# A minibinder against a phage MarR/EmrR-family regulator

The target was emrR, a DNA-binding transcriptional regulator of the MarR/EmrR family from Caudoviricetes, possibly represented here by a single domain.

Target sequence: MITITKPVFSDNAKKVLKHLQENQGKDETFKDIAKAVHLTDKATNCIITSSLVRKGYAVRELQPDGGTNFIRLTDEGMKVDPEITVTYTK

The starting design was a helical minibinder of 63 residues: MIEDILKELKGMFDDDVFEDLKALVLSGNKSKAEYHKVLRKFGMSEVFKEFDSIVDKLKAINQ

This is the structural model for those sequences.
């Protein structure tokens, strides 16, 4: 029986999540976040989608103009420790 | 070259998404539709356009 422990969030996902947690209340698109964390727009949007939105830690808030989305943390996203690990037995 | 693309993908996606994409890359798959199937499986349809540039890089390696 082998116990495996690994980070829940990749290095890039941690950067994005920490930025959002430190800047709650700020109106940011994924492009704004990319500039702030020094990642490409593509990598940032993919990380937000796969690690945060898909997992229930963030949502896209569509603005009344129909074309602008701000990235918002959910309650879980506000609370989660970016450094958490998961342990499972194989 | 393939290693660079895999590093880019690993930095862009959660581990479960990355592993399925990696399997397609290592199998030599160059079909955007097949990569879109993996992305749709994980609910990632919003990034199809961003991902297409990576498939274009894969096509360039073997040409």
């Amino acid at each position: 029986m082998i116990t495996i422990t690994k980070p829940v969030f990749s290095d890039n996902a941690k950067k994005v999540l920490k930025h959002l947690q430190e800047n709650q209340g700020k109106d940011e698109t994924f492009k704004d976040i990319a500039k702030a964390v020094h990642l490409t727009d593509k990598a940032t949007n993919c990380i937000i989608t796969s690690s945060l939105v898909r997992k229930g830690y963030a949502v896209r808030e569509l603005q009344p103009d129909g074309g602008t989305n701000f990235i918002r943390l959910t309650d879980e996203g506000m609370k989660v420790d970016p450094e958490i690990t998961v342990t499972y037995t194989k | 070259m393939i290693e660079d693309i895999l590093k880019e993908l690993k930095g862009m996606f959660d581990d479960d998404v990355f592993e399925d994409l990696k399997a397609l890359v290592l199998s030599g798959n160059k079909s955007k539709a097949e990569y879109h199937k993996v992305l749709r499986k994980f609910g990632m349809s919003e990034v199809f356009k961003e991902f297409d540039s990576i498939v274009d890089k894969l096509k360039a390696i073997n040409q």

The site was a mostly helical face of the target. A43, C46, I47, T49 and S50 formed an uncharged center, bordered by the basic residues K42, R54, K55 and R60.

Every structure and outcome described here was computed, and none was measured. Each variant was built on and compared with the template, meaning the best design up to that point.

## 1. M44->I/E46->V/S53->G

Binder loop residue M44 lay against target T49 and S50, its neighbor E46 formed a salt bridge with target R60, and S53 in binder helix 4 hydrogen-bonded to target K42. Changing all three was predicted to weaken binding greatly.

The variant could not be placed reliably. Valine lacks the charge and glycine the hydroxyl, and glycine also tends to destabilize helices, but the individual effects could not be separated.

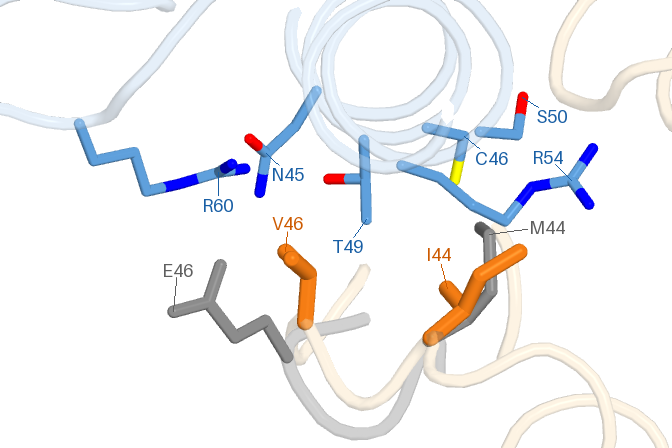
M44->I and E46->V, laid onto the template's pose near target T49, S50 and R60, with old side chains gray, new ones orange and target residues blue. Dashes in these pictures mark polar contacts in a single prediction; some don't hold up in repeat predictions, and the text doesn't count them.

## 2. M44->H

Here the binder methionine resting on target T49 and S50 was changed alone. The variant underperformed in silico.

Its pose was uncertain. A flexible methionine can mold itself to a surface, which the rigid, polar histidine ring and the branched isoleucine tried earlier may both do less well.

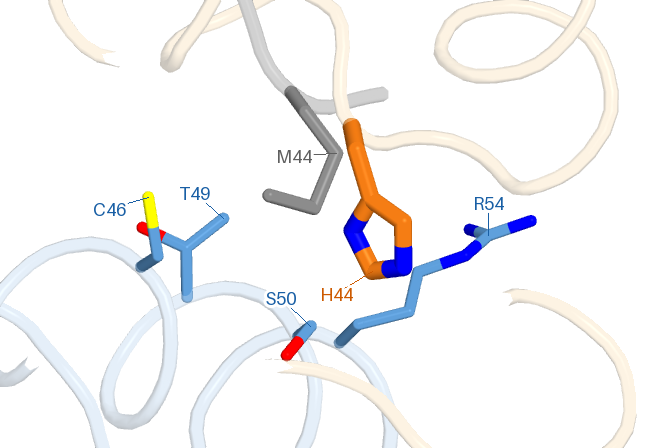
M44->H beside target C46, T49, S50 and R54.

## 3. V47->K

Binder V47, in the same loop, touched target C46 and T49. With lysine there, the design was far less likely to bind, by the model.

No dependable pose emerged. A long, charged side chain probably fitted poorly against this uncharged patch, especially with basic target residues around it.

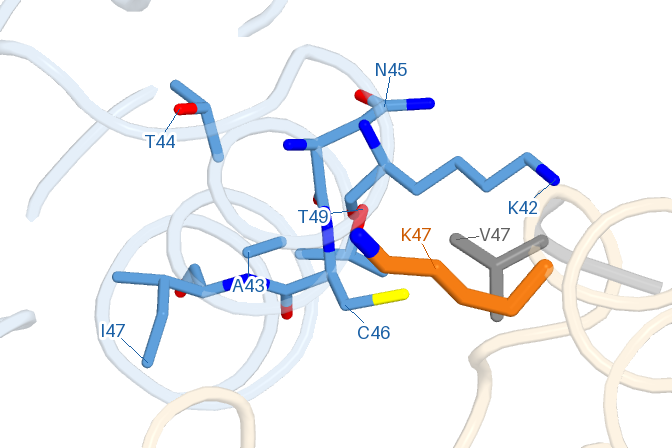
V47->K, laid onto the template's pose near target N45, C46 and T49.

## 4. D15->E

D15, in binder helix 2, made a salt bridge with target K6. Lengthening it to glutamate left predicted binding essentially unchanged, and the template was retained.

E15 made the same bridge, suggesting that either acid could reach the flexible lysine.

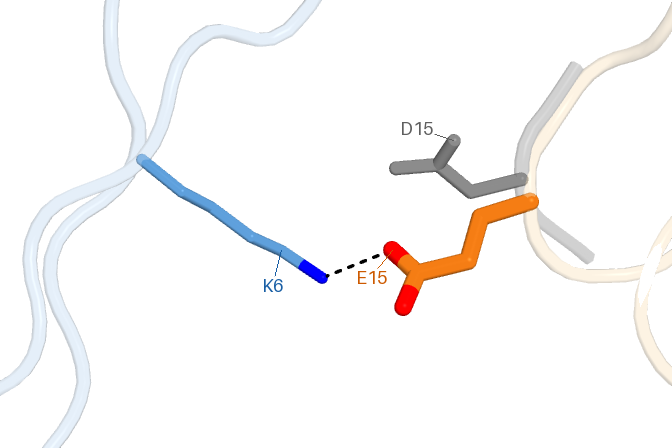
D15->E with target K6.

## 5. M12->Y

The side chain of M12, in binder helix 1, lay against target A43 and C46, while its backbone hydrogen-bonded to that of target I47. The modelled interface deteriorated with tyrosine.

The binder's position became uncertain. Because the backbone bond held the chains close, there may have been little room for a stiff aromatic ring.

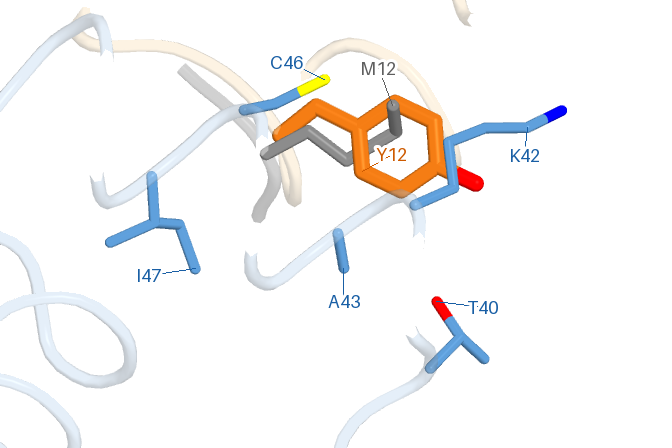
M12->Y beside target A43, C46 and I47.

## 6. F51->M

F51, in binder helix 4, had no consistent contact with the target. The methionine variant far outperformed the template in silico and replaced it.

M51 made no consistent contact either, although its neighbor E50 now touched target C46. The contacts hardly explained so large an effect; perhaps altered packing within the binder let helix 4 settle better.

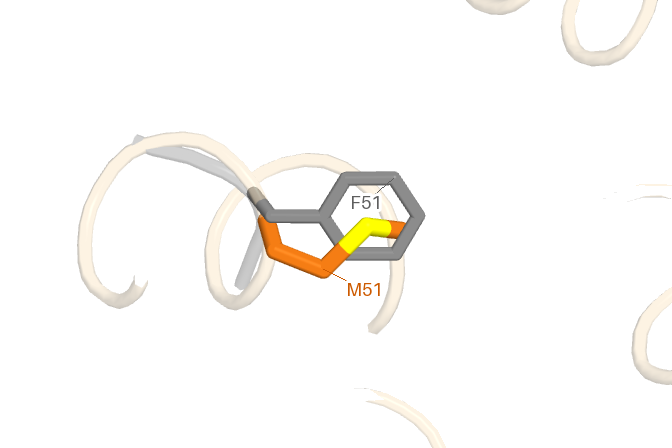
F51->M, with no target residue close enough to be drawn.

## 7. D14->E/D15->Y/D16->Y

Binder loop residue D14 nestled against target S50 and S51, hydrogen-bonding to both, and formed salt bridges with target R54 and K55. Binder D15 and D16 paired with target K6 and R54, respectively. The triple mutation was expected to reduce affinity.

The binder adopted a different pose. E14 lay against target F30, bridged to R60 and hydrogen-bonded to N69, while Y15 met target L62 and Y16 only grazed F30. The acidic cluster had probably helped fix the original orientation, though no single mutation could be blamed.

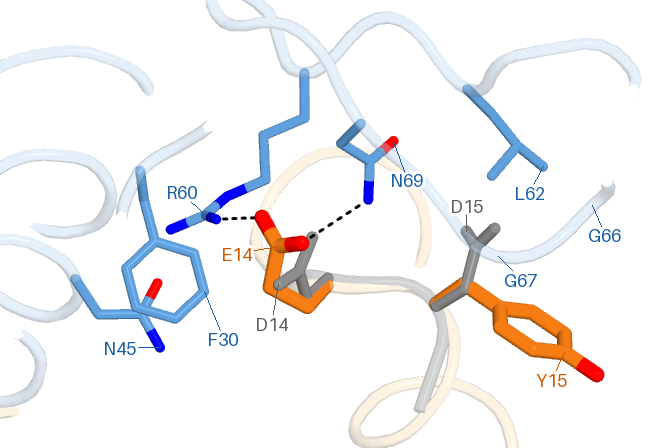
D14->E and D15->Y, with the old binder laid onto the new pose near target F30, R60, L62 and N69.

## 8. K57->E

K57, in binder helix 4, placed its positive charge close to target K42. Reversing that charge was predicted to strengthen binding, and the variant became the template.

E57 formed a salt bridge with K42. Turning repulsion into attraction was the likely benefit, and it apparently outweighed a loss of packing between binder D14 and target S50.

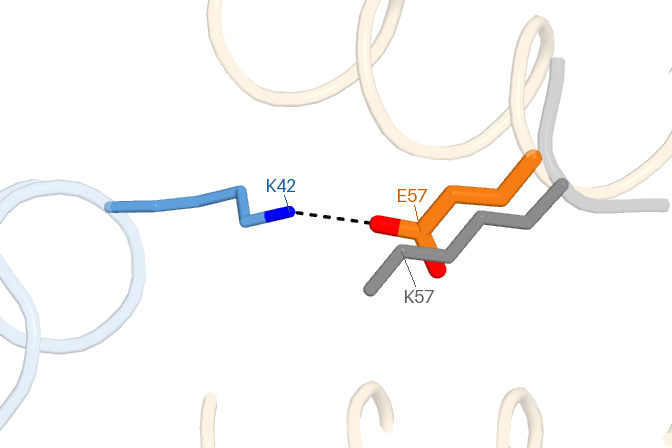
K57->E with target K42.

## 9. M12->F/F13->Y/E46->K

Binder M12 now touched target K42 as well as A43 and C46. The adjacent loop residue F13 also lay against target C46, and binder E46 paired with target R60. This variant underperformed badly in silico.

It had no reliable pose. Lysine would have faced a like charge at R60, while a ring at position 12 and an added hydroxyl at 13 may have crowded the center. Any of these could have contributed.

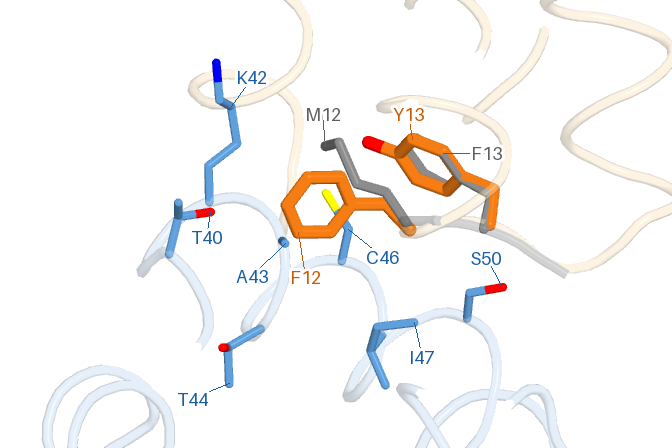
M12->F and F13->Y, laid onto the template's pose near target K42, A43 and C46.

## 10. L6->I/K30->D/I54->V

Neither L6 in binder helix 1 nor K30 in a binder loop touched the target consistently, whereas I54 in helix 4 leaned on target K42. The modelled interface improved, and all three mutations were carried forward.

V54 kept the contact with K42, I6 and D30 remained without steady partners, and binder D14 regained its packing against target S50. A more negative binder may have suited this basic site, but the cause was not isolated.

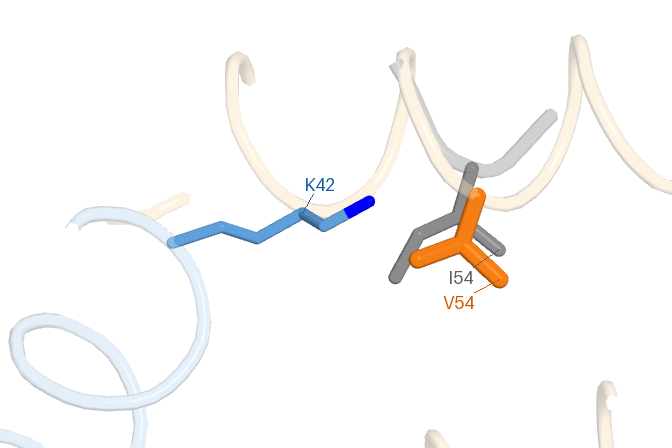
I54->V with target K42.

## 11. E46->M/V47->W/E57->N

Binder E46 and E57 made salt bridges with target R60 and K42, respectively, and binder V47 sat against target N45, C46 and T49. Replacing them together was expected to reduce affinity sharply.

The docking was uncertain. Neither bridge could survive with a neutral side chain, and tryptophan, like the earlier lysine, was probably too large for the valine's place. Their shares of the loss remained unknown.

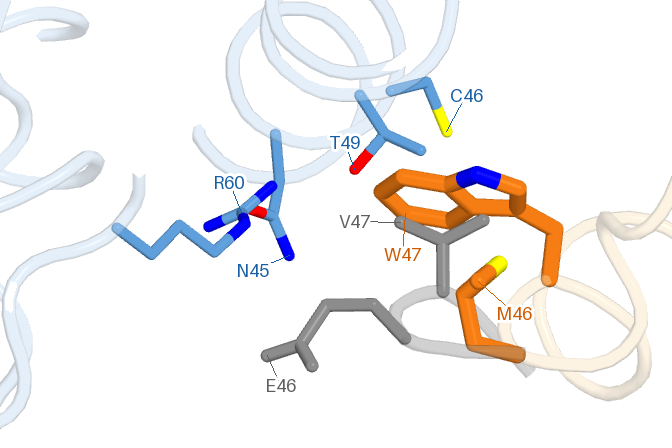
V47->W and E46->M beside target N45, C46, T49 and R60.

## 12. E50->H

E50, in binder helix 4, lay along target K42, N45 and C46 and hydrogen-bonded to N45. By the model, histidine made binding much less likely.

No trustworthy pose was found. Histidine can form hydrogen bonds, but it probably could not reproduce glutamate's reach or its favorable charge near K42.

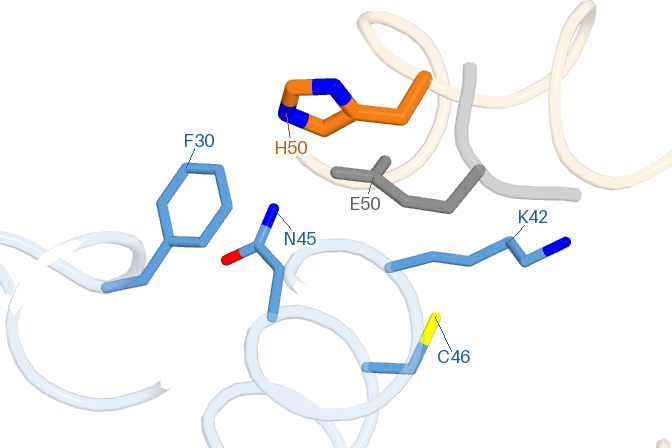
E50->H, laid onto the template's pose near target K42, N45 and C46.

## 13. E57->R

This mutation replaced the binder glutamate that paired with target K42. It was predicted to weaken binding.

R57 put a positive charge beside K42 again, and binder V54 lost its contact with that lysine. Together with the earlier K57->E result, this pointed to a preference for negative charge here.

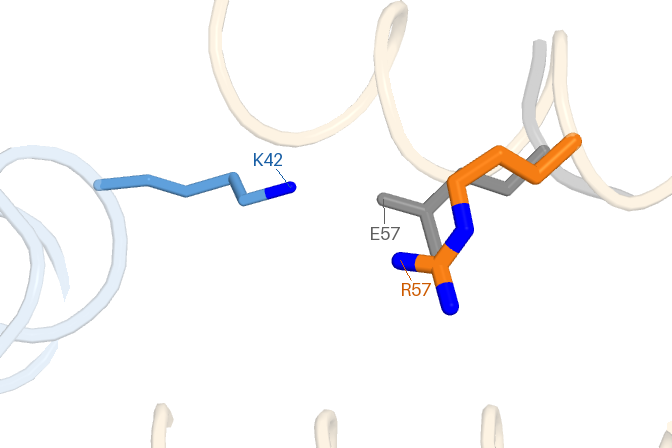
E57->R with target K42.

## 14. D16->W

D16, in binder helix 2, formed a salt bridge with target R54. With tryptophan, the modelled interface deteriorated severely.

W16 only brushed R54. Although tryptophan can stack against arginine, it apparently offered little here in exchange for the ion pair, and new packing between binder D14 and target K55 did not compensate.

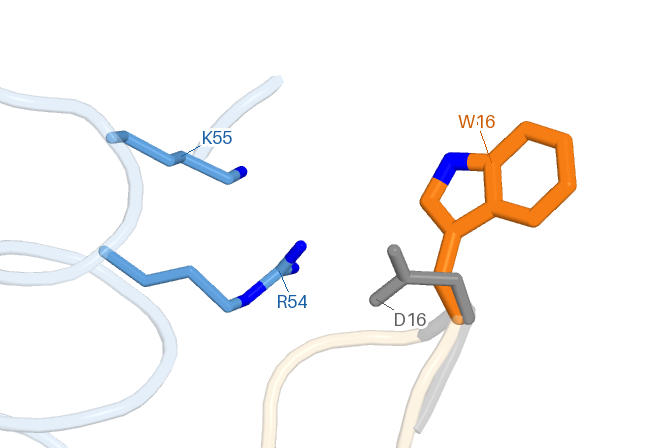
D16->W beside target R54 and K55.

## 15. D16->E

The same binder aspartate, paired with target R54, was changed to glutamate. The variant performed about as well as the template in silico and was not adopted.

E16 preserved the bridge. Set beside the aromatic substitutions, this suggested that charge mattered more than exact length.

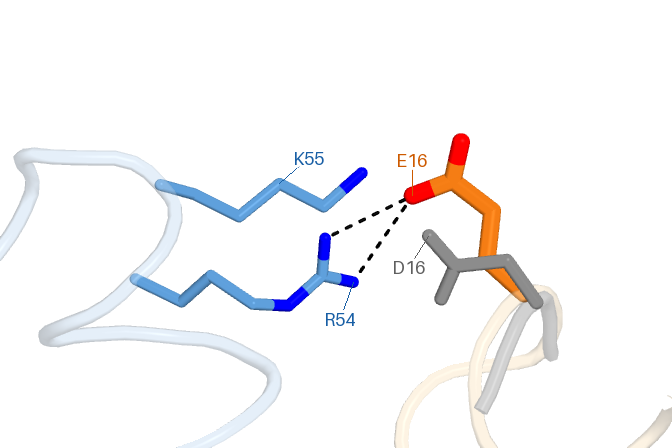
D16->E beside target R54 and K55.

## 16. F13->I

Binder F13 rested against target C46. Isoleucine was expected to reduce affinity substantially.

The pose became unreliable, so hydrophobicity alone seemed insufficient. Phenylalanine's particular shape may have served both to cover C46 and to support the loop carrying binder D14.

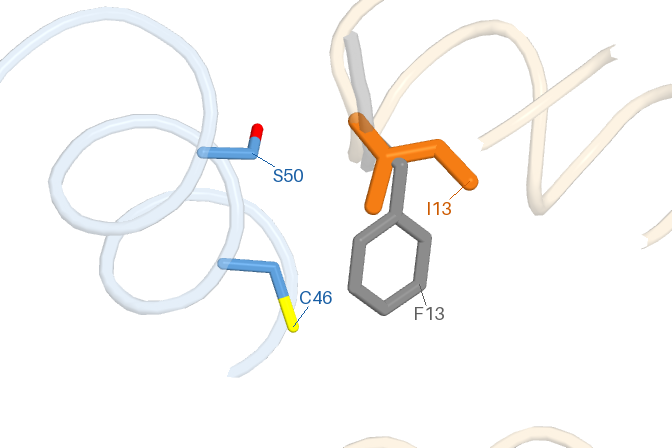
F13->I beside target C46 and S50.

## 17. M12->E/E46->D/E57->Q

Binder M12 contacted target K42, A43, C46 and I47, while binder E46 and E57 bridged to target R60 and K42. The combined variant was much less likely to bind, by the model.

It could not be docked with confidence. Glutamate may have been costly to bury at position 12, aspartate may have fallen short of R60, and glutamine offered K42 no charge. These possibilities could not be distinguished.

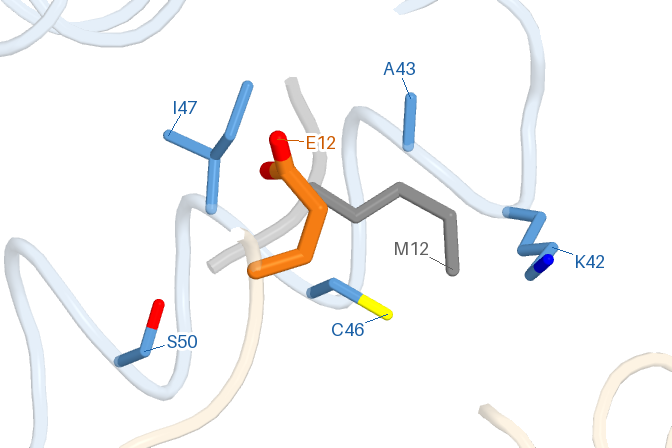
M12->E beside target K42, A43, C46 and I47.

## 18. D14->Y

Binder D14 sat against target S50 and S51, with a backbone hydrogen bond to S50 and salt bridges to R54 and K55. Tyrosine was predicted to weaken binding drastically.

No clear pose remained. The bulky, neutral ring could not make those bridges and probably did not fit against the serines.

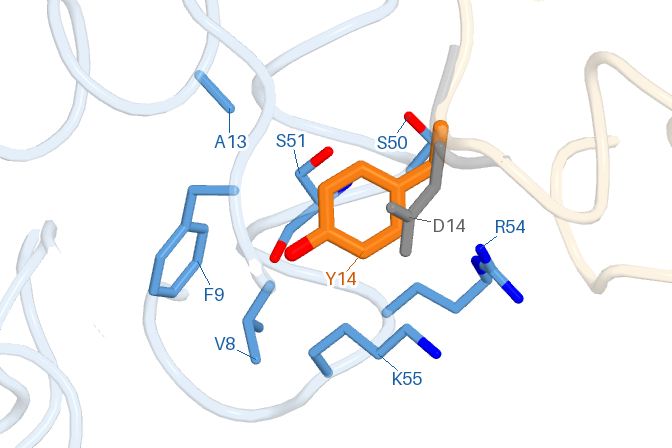
D14->Y, laid onto the template's pose near target S50, S51, R54 and K55.

## The final design

The best design was variant 10, which carried L6->I/K30->D/F51->M/I54->V/K57->E and far outperformed the starting design in silico.

Final sequence: MIEDIIKELKGMFDDDVFEDLKALVLSGNDSKAEYHKVLRKFGMSEVFKEMDSVVDELKAINQ

Its interface was predicted with confidence. Binder E8 also bridged to target K42, and binder F42 and M44 lay against target R54, while the starting bridge from binder D15 to target K6 was no longer evident.

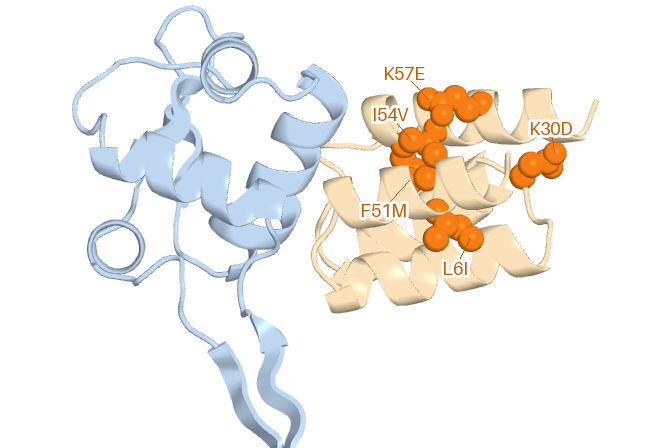
The final complex, with the target pale blue, the binder pale orange and side chains that differ from the start as orange spheres.

## What the predictions favored

The predictions favored closely fitted nonpolar side chains over the target's uncharged center: binder M12, F13 and V47 around target C46, and binder M44 against target T49 and S50. Tyrosine at 12, isoleucine at 13, histidine at 44 and lysine at 47 each lowered predicted binding.

Around that center, they favored acids facing the target's basic rim: binder D14 at R54 and K55, aspartate or glutamate at 16 for R54, E50 beside N45 and K42, and E57 at K42. Binder E46 at target R60 fitted this pattern, although it was never mutated alone. Just behind the interface, methionine was strongly preferred to phenylalanine at binder position 51.

The changes to avoid, by the model, were positive charges near target K42, rings in place of the interface acids, and reshaping of the side chains that covered the center.